# Substitutions at the interface of a minibinder and a DUF3024 protein

The target was a DUF3024 domain-containing protein from Hyphomicrobiales.

Target sequence: MAATMLGMSMGGKAQPNDLDKRRVERALKTRRRYRYVEPAVQPVPGGYRIESACCSRNIDPDGGIVDIALLLFDEEQGQWDLFRKDHGKGLWAWDCRHARLSAVLDVLTFDEHRKFWQ

Starting minibinder: QEFAFTLEAVEAIARSYPDGDLTLEEFGAELARSGQSVSDRFHLRILYRLYRANVRALARRRR

Co-folded model of the target and the binder:
Amino acid sequence: MAATMLGMSMGGKAQPNDLDKRRVERALKTRRRYRYVEPAVQPVPGGYRIESACCSRNIDPDGGIVDIALLLFDEEQGQWDLFRKDHGKGLWAWDCRHARLSAVLDVLTFDEHRKFWQ
Amino acid sequence: QEFAFTLEAVEAIARSYPDGDLTLEEFGAELARSGQSVSDRFHLRILYRLYRANVRALARRRR
């Protein structure tokens, strides 16, 4: 293995990292809905878990913290995977894949079909 | 049919196999034992990479 070549750019492939965390946080400010609550971006192995206080009692009758989205980076193929939370089943469901972080963030913030910000 | 999973199932496998030496197929078998069957190889690979990421994160925390 060419370890010297593999060590050339740590920051370009490691997830999570502070720069991309801030990019996710900044993008969330452009979301179309639920702008009166501040979502949290939690670094997790391989990416970011996005949570928000629930203002809709239909999703969480207790008004607690709910999962919104999960972003995972495939370092081997250079692709971002976006997941939505199926609150009824308590499971992460795959939504889409894009090469650019900005592209999956556009899907998440535009949320055309209310799949993330329910 | 629908690809769905819990983070907890993948994290549990990483704690049980912290050396990161499961093959893709072995990881798939462990997922199935936890009740998280994944029939699509594309989706299985996504979770396998997540398993590997969890192993690396656990190793860093031990240091």

Every structure and binding outcome here was computed, and none was measured.

## The third helix and the N-terminal segment

The first trial made H43F in the binder's third helix, and the binder ended up with worse predicted binding. H43 had no steady target contact, and the variant could not be placed reliably on the target, so the contacts did not explain the loss.

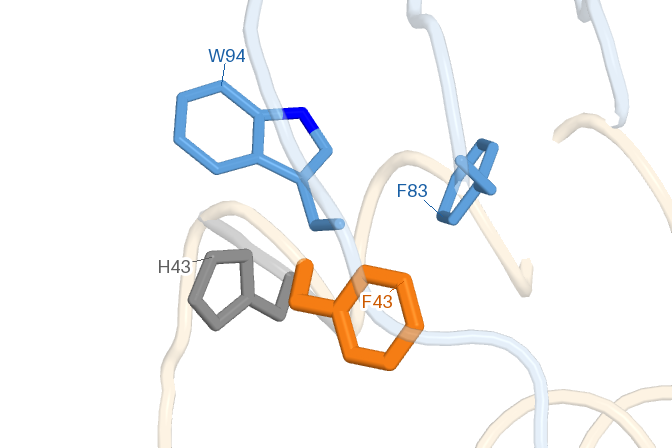
H43F overlaid on the earlier pose near target F83 and W94, with the old side chain gray, the new one orange and target residues blue. Only one of the repeated predictions is pictured each time, with dashes for its possible hydrogen bonds; the discussion ignores those that don't recur across predictions.

For E2R, in the binder's N-terminal loop, predicted binding was about unchanged. E2 only grazed target R84 and A93, and arginine found no lasting partner. Reversing so peripheral a charge seemed to matter little, and the starting design was kept.

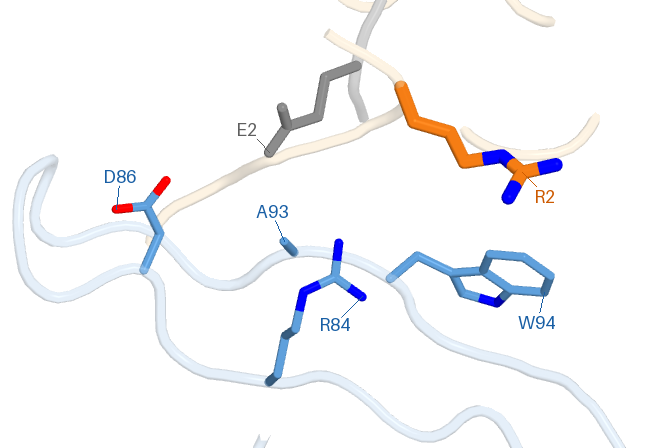
E2R beside target R84, D86, A93 and W94.

L7V, in the first helix, was evaluated next, and the prediction was unfavorable. L7 had packed against target R49, L70 and W92. The variant had no dependable pose, perhaps because valine is shorter and less suited to a helix.

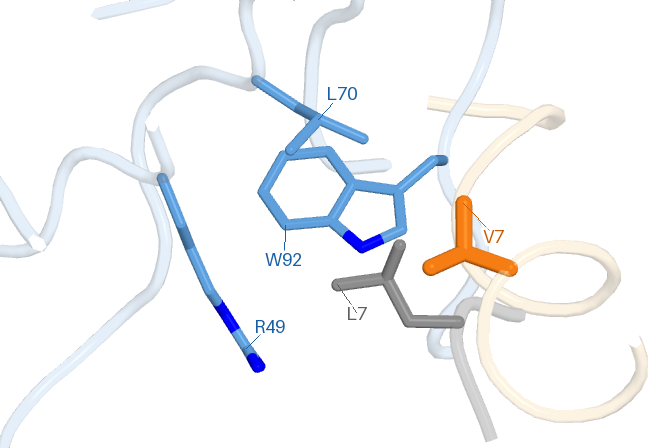
L7V overlaid on the earlier pose, with target R49, L70 and W92.

## The helical face

Taken together, L7D, I46H and A57M were predicted to disfavor binding strongly. Besides the packing of L7, the binder had rested I46 on target D81 and A57 on target P45, both from the third helix. No reliable complex emerged. Placing aspartate's charge against hydrophobic side chains was a plausible cost, but no single substitution could be blamed.

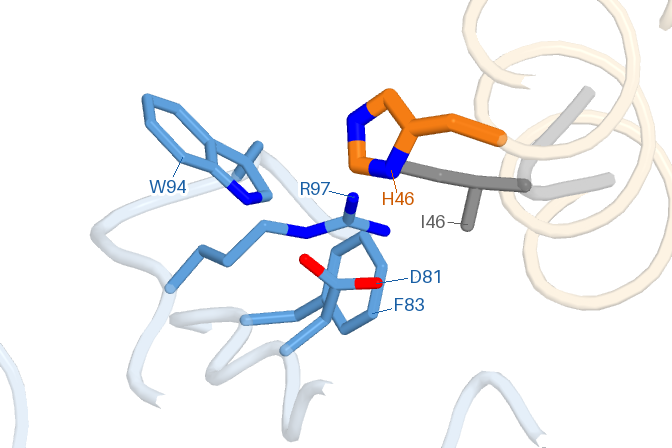
I46H near target D81, F83, W94 and R97.

As for L50K, in the third helix, predicted binding ended up far worse. L50 had lain against target L72, and the variant's placement was uncertain. A contact between two leucines excludes water, which probably made this a poor site for a charged amine.

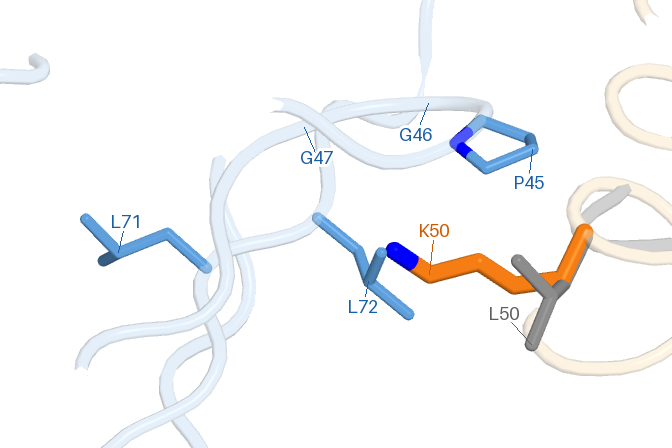
L50K overlaid on the earlier pose, near target P45, L71 and L72.

With S37D in a binder loop and N54T in the third helix, predicted binding was roughly unchanged. Position 37 had no steady contact either way, and threonine packed on target P45 as asparagine had. Binder A4 gained contact with target A93, and binder H43 with target W94, but the pair was not kept.

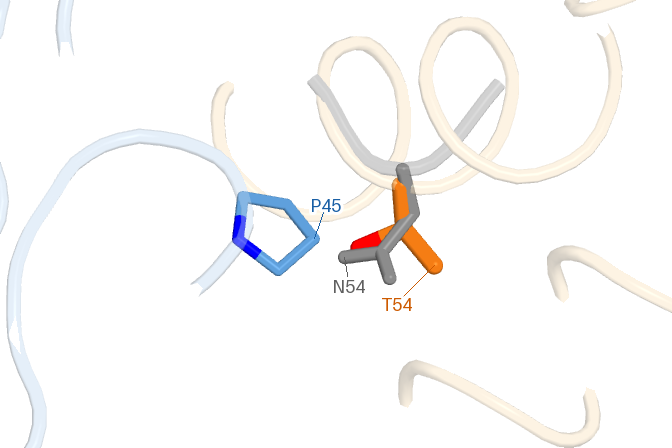
N54T beside target P45.

## The paired strand and the patch around target P45

F5L, in the binder's strand, drew an unfavorable prediction. F5 had packed on target F83 and W92 while its backbone hydrogen-bonded to that of W92, as in a shared β-sheet. The variant gave no trustworthy pose, suggesting that hydrophobicity alone could not replace the flat ring.

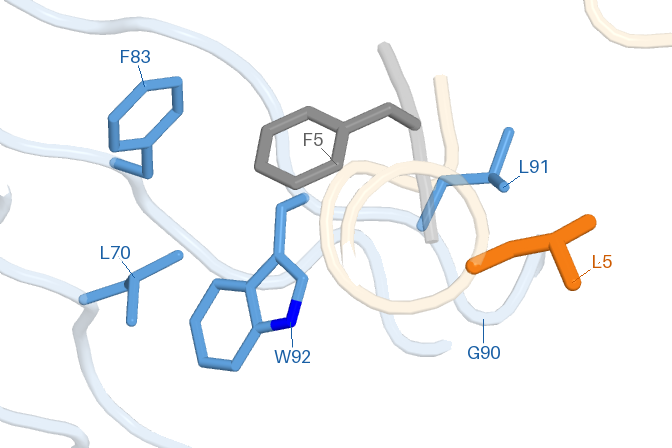
F5L overlaid on the earlier pose, with target L70, F83 and W92.

On its own, A53R in the third helix appeared to disfavor binding in the model. The alanine methyl had sat against target P45, and the variant could not be positioned with confidence. A long, charged side chain may not have fitted so close an approach.

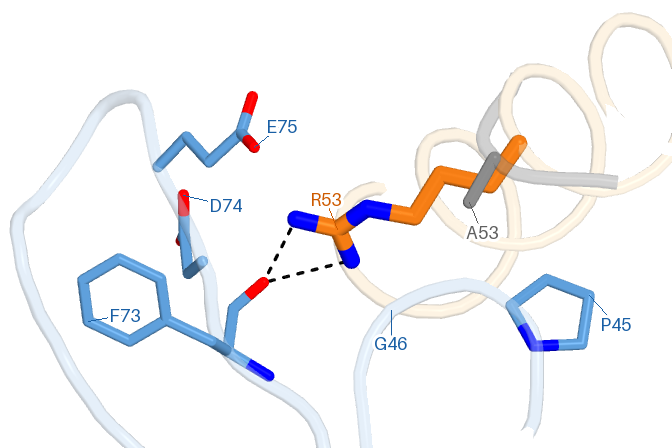
A53R near target P45, G46, D74 and E75.

With F5M, the binder ended up with far worse predicted binding. No convincing pose replaced the one that had held F5 against target F83 and W92. Like leucine, methionine lacks a ring, and its greater flexibility may have added to the cost.

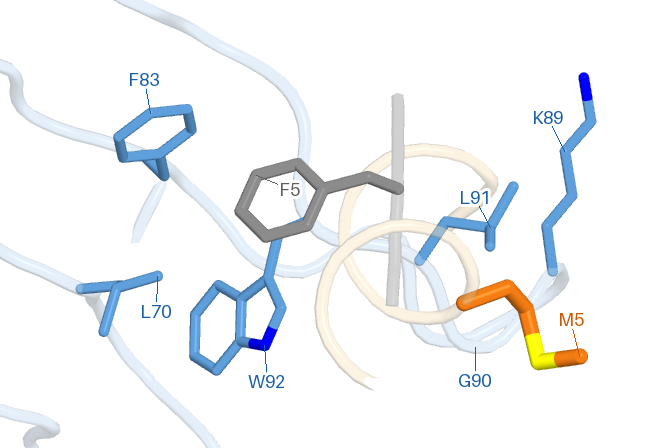
F5M overlaid on the earlier pose, with target L70, F83 and W92.

The next trial combined H43F and N54T, and predicted binding improved greatly over the starting design. Binder F43 now packed on target W94, T54 kept the contact with target P45, and A4 gained one with target A93.

A phenyl ring against tryptophan can bury a broad nonpolar surface. Yet H43F alone had scored worse, and N54T alongside S37D had been neutral. The benefit therefore seemed to depend on the combination, for reasons the contacts did not reveal. This became the best design so far.

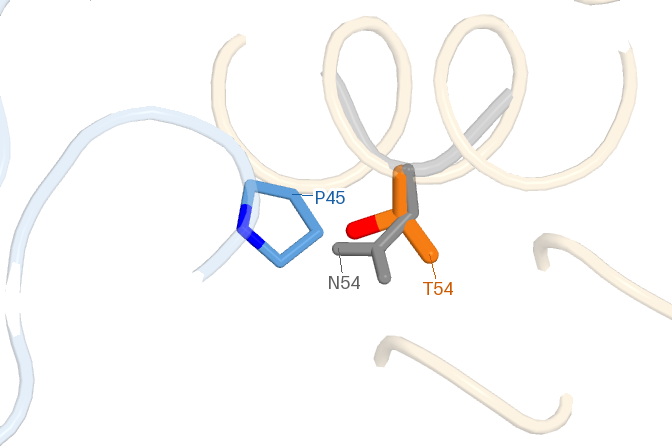
N54T with target P45.

A4E, in the strand, was evaluated on that new design, and the predicted effect was unfavorable. Glutamate kept alanine's packing on target L91 and A93 and added packing and a salt bridge with target K89, but it also lay near target D86. Repulsion between the two acids may have outweighed the salt bridge in this setting.

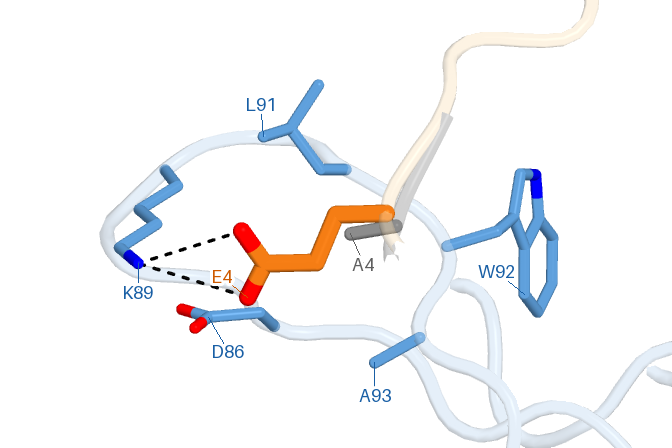
A4E among target D86, K89, L91 and A93.

Taken alone, F5A was predicted to disfavor binding strongly. It removed the ring that had met target F83 and W92, and no reliable pose remained. Alanine can make the same backbone hydrogen bonds, so the strand pairing apparently needed support from the side chain.

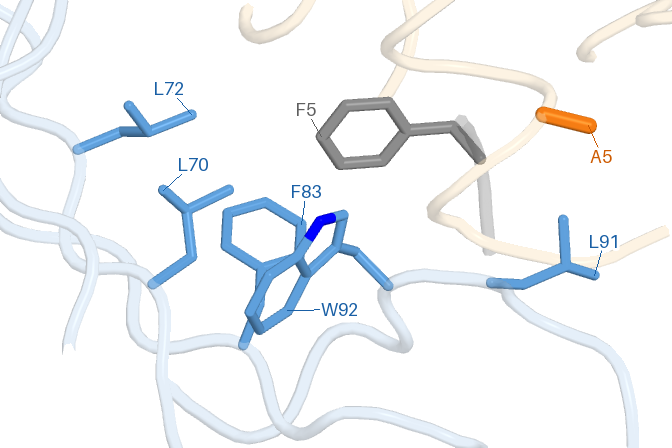
F5A overlaid on the earlier pose, with target L70, L72, F83 and W92.

## The charged edges

As for binder R49F, in the third helix, the design was predicted to bind about as well as before. Arginine had packed against target D74 and E76 and formed salt bridges with both, whereas phenylalanine kept only the packing. The bridges may have been worth little, as is common where water competes for the charges. R49 stayed in the binder.

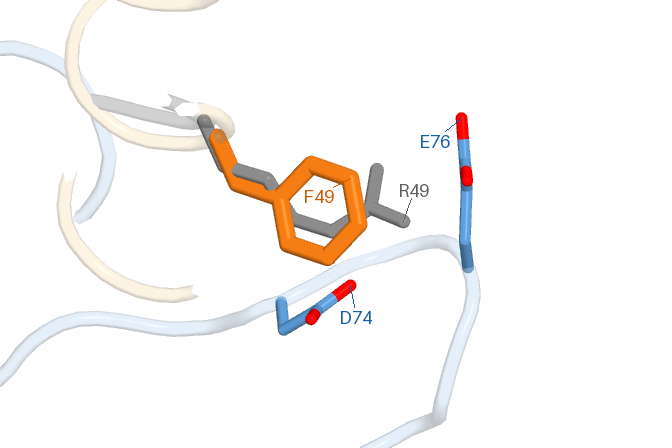
Binder R49F beside target D74 and E76.

With E2Y, predicted binding improved relative to the best design so far. In that design, binder E2 formed a salt bridge with target R84. Tyrosine exchanged it for a hydrogen bond to target D86 and packing on target A93. A ring with a polar tip may have suited this mixed surface better than glutamate or arginine, and E2Y was carried forward.

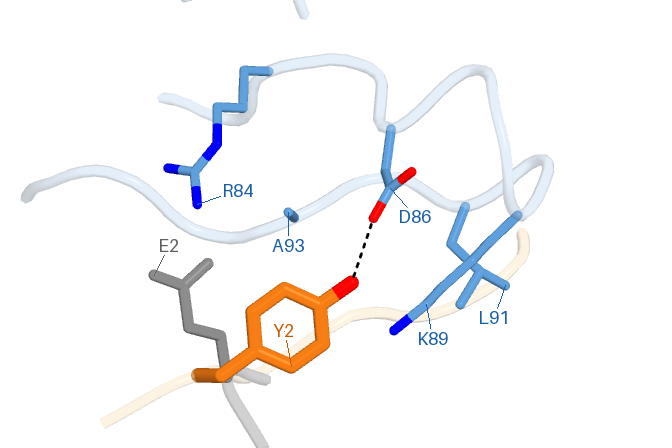
E2Y near target R84, D86, K89 and A93.

Binder R49E and A53L were evaluated together, and the prediction was strongly unfavorable. Position 49 lost its packing and salt bridges with target D74 and E76 and put a negative charge near target E75. L53 only brushed target P45 and G46, and binder T54 lost its contact with P45, although binder L7 gained one with target R49. Repulsion, added bulk or both could have displaced the helix.

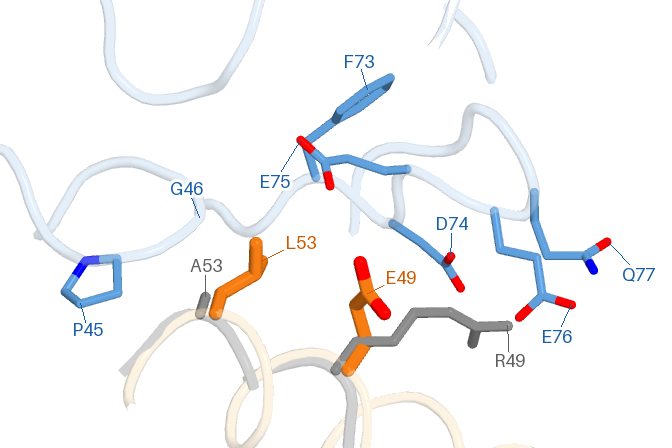
Binder R49E and A53L near target P45, G46, D74, E75 and E76.

## The strand and its neighbors

As a group, binder F5Y, R49Y and A53L appeared to disfavor binding strongly in the model. F5 had packed on target L70, F83 and W92, R49 had paired with target D74 and E76, and A53 had touched target P45. The variant had no credible pose. A buried hydroxyl at position 5 or crowding at 53 might have been responsible, but the trial did not separate the three effects.

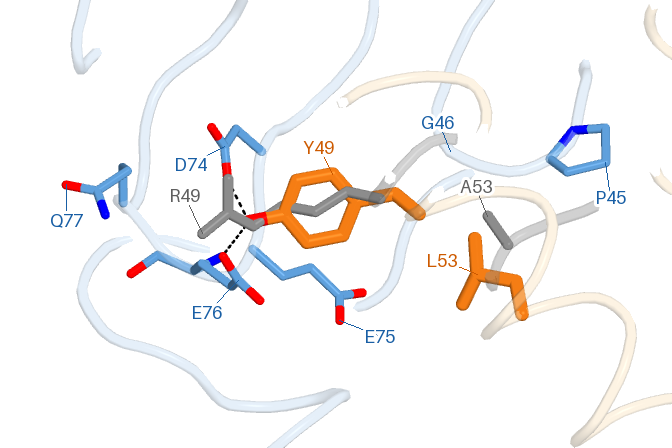
Binder R49Y and A53L near target P45, D74, E75 and E76.

With A4E in the strand, T6D in the following loop and A29R in the second helix, the binder ended up with better predicted binding. E4 again formed a salt bridge with target K89, packed on target L91 and A93, and lay near target D86. D6 packed on target L91 as threonine had, and position 29 made no steady contact before or after. Binder Y2 lost its contacts with target D86 and A93.

A4E alone had been unfavorable, so the difference presumably lay with its two companions or with the tyrosine now at position 2. The contacts did not settle which. All three substitutions were carried forward.

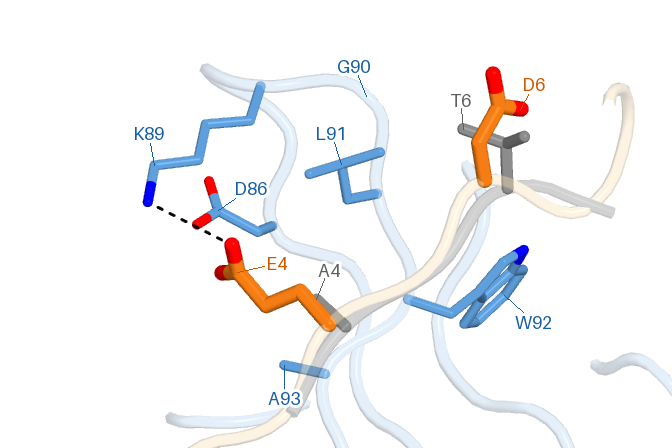
A4E and T6D near target D86, K89, L91 and A93.

For F3V in the strand and F42V in the third helix, predicted binding weakened greatly relative to the best design so far. V3 kept the backbone hydrogen bond with target W94 but lost the packing on target F83 and W94. V42 no longer reached target W94 or R97. Binder F43 shifted from W94 to F83, and binder Y2 lost a hydrogen bond it had been making to target K89. Together, the two valines probably left too little surface to enclose W94.

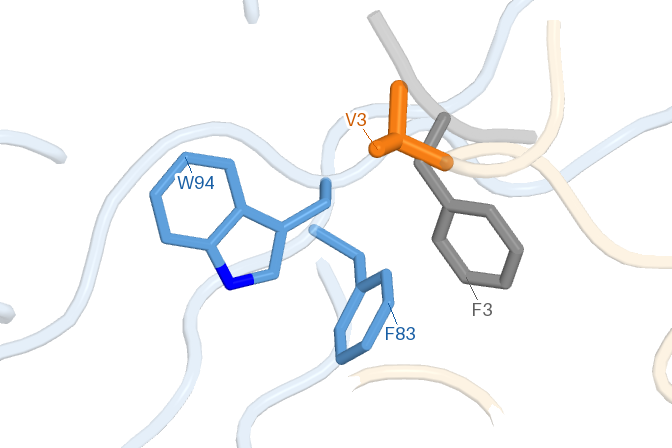
F3V beside target F83 and W94.

## The whole interface

The best design overall carried E2Y, A4E, T6D, A29R, H43F and N54T. It was predicted to bind far better than the start, and its interface was modelled with confidence.

Final minibinder: QYFEFDLEAVEAIARSYPDGDLTLEEFGRELARSGQSVSDRFFLRILYRLYRATVRALARRRR

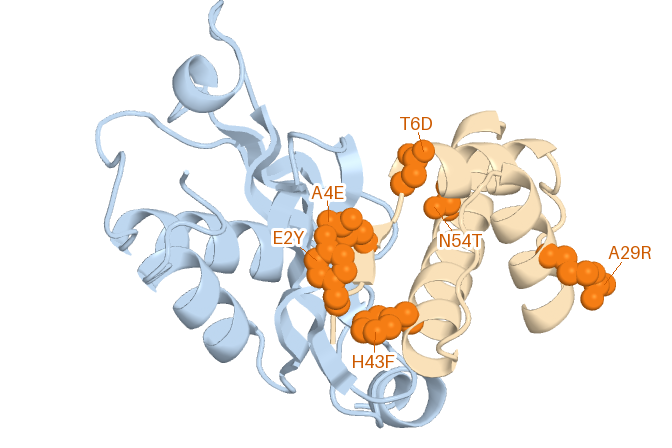
The final complex, with the target pale blue, the binder pale orange and side chains that differ from the start as orange spheres.

Against this target, the predictions favored a binder strand that paired with the backbone of target W92 and W94 and presented phenylalanines at positions 3 and 5. Leucine, methionine and alanine all fell short at position 5. In the third helix, the favored design set F42 and F43 against target W94, with F43 helping only when T54 accompanied it. Leucine suited binder positions 7 and 50, I46 rested on target D81, and the small A53, T54 and A57 lay against target P45.

At the edges, binder position 49 accepted arginine or phenylalanine, position 2 favored tyrosine, and the outcome with E4 depended on the surrounding sequence. The predictions argued against shrinking the aromatic cluster or binder L7, putting charge into the leucine contacts, enlarging position 53, and pointing an acid at target D74, E75 and E76, though several of these cautions rested on substitutions tested only in combination.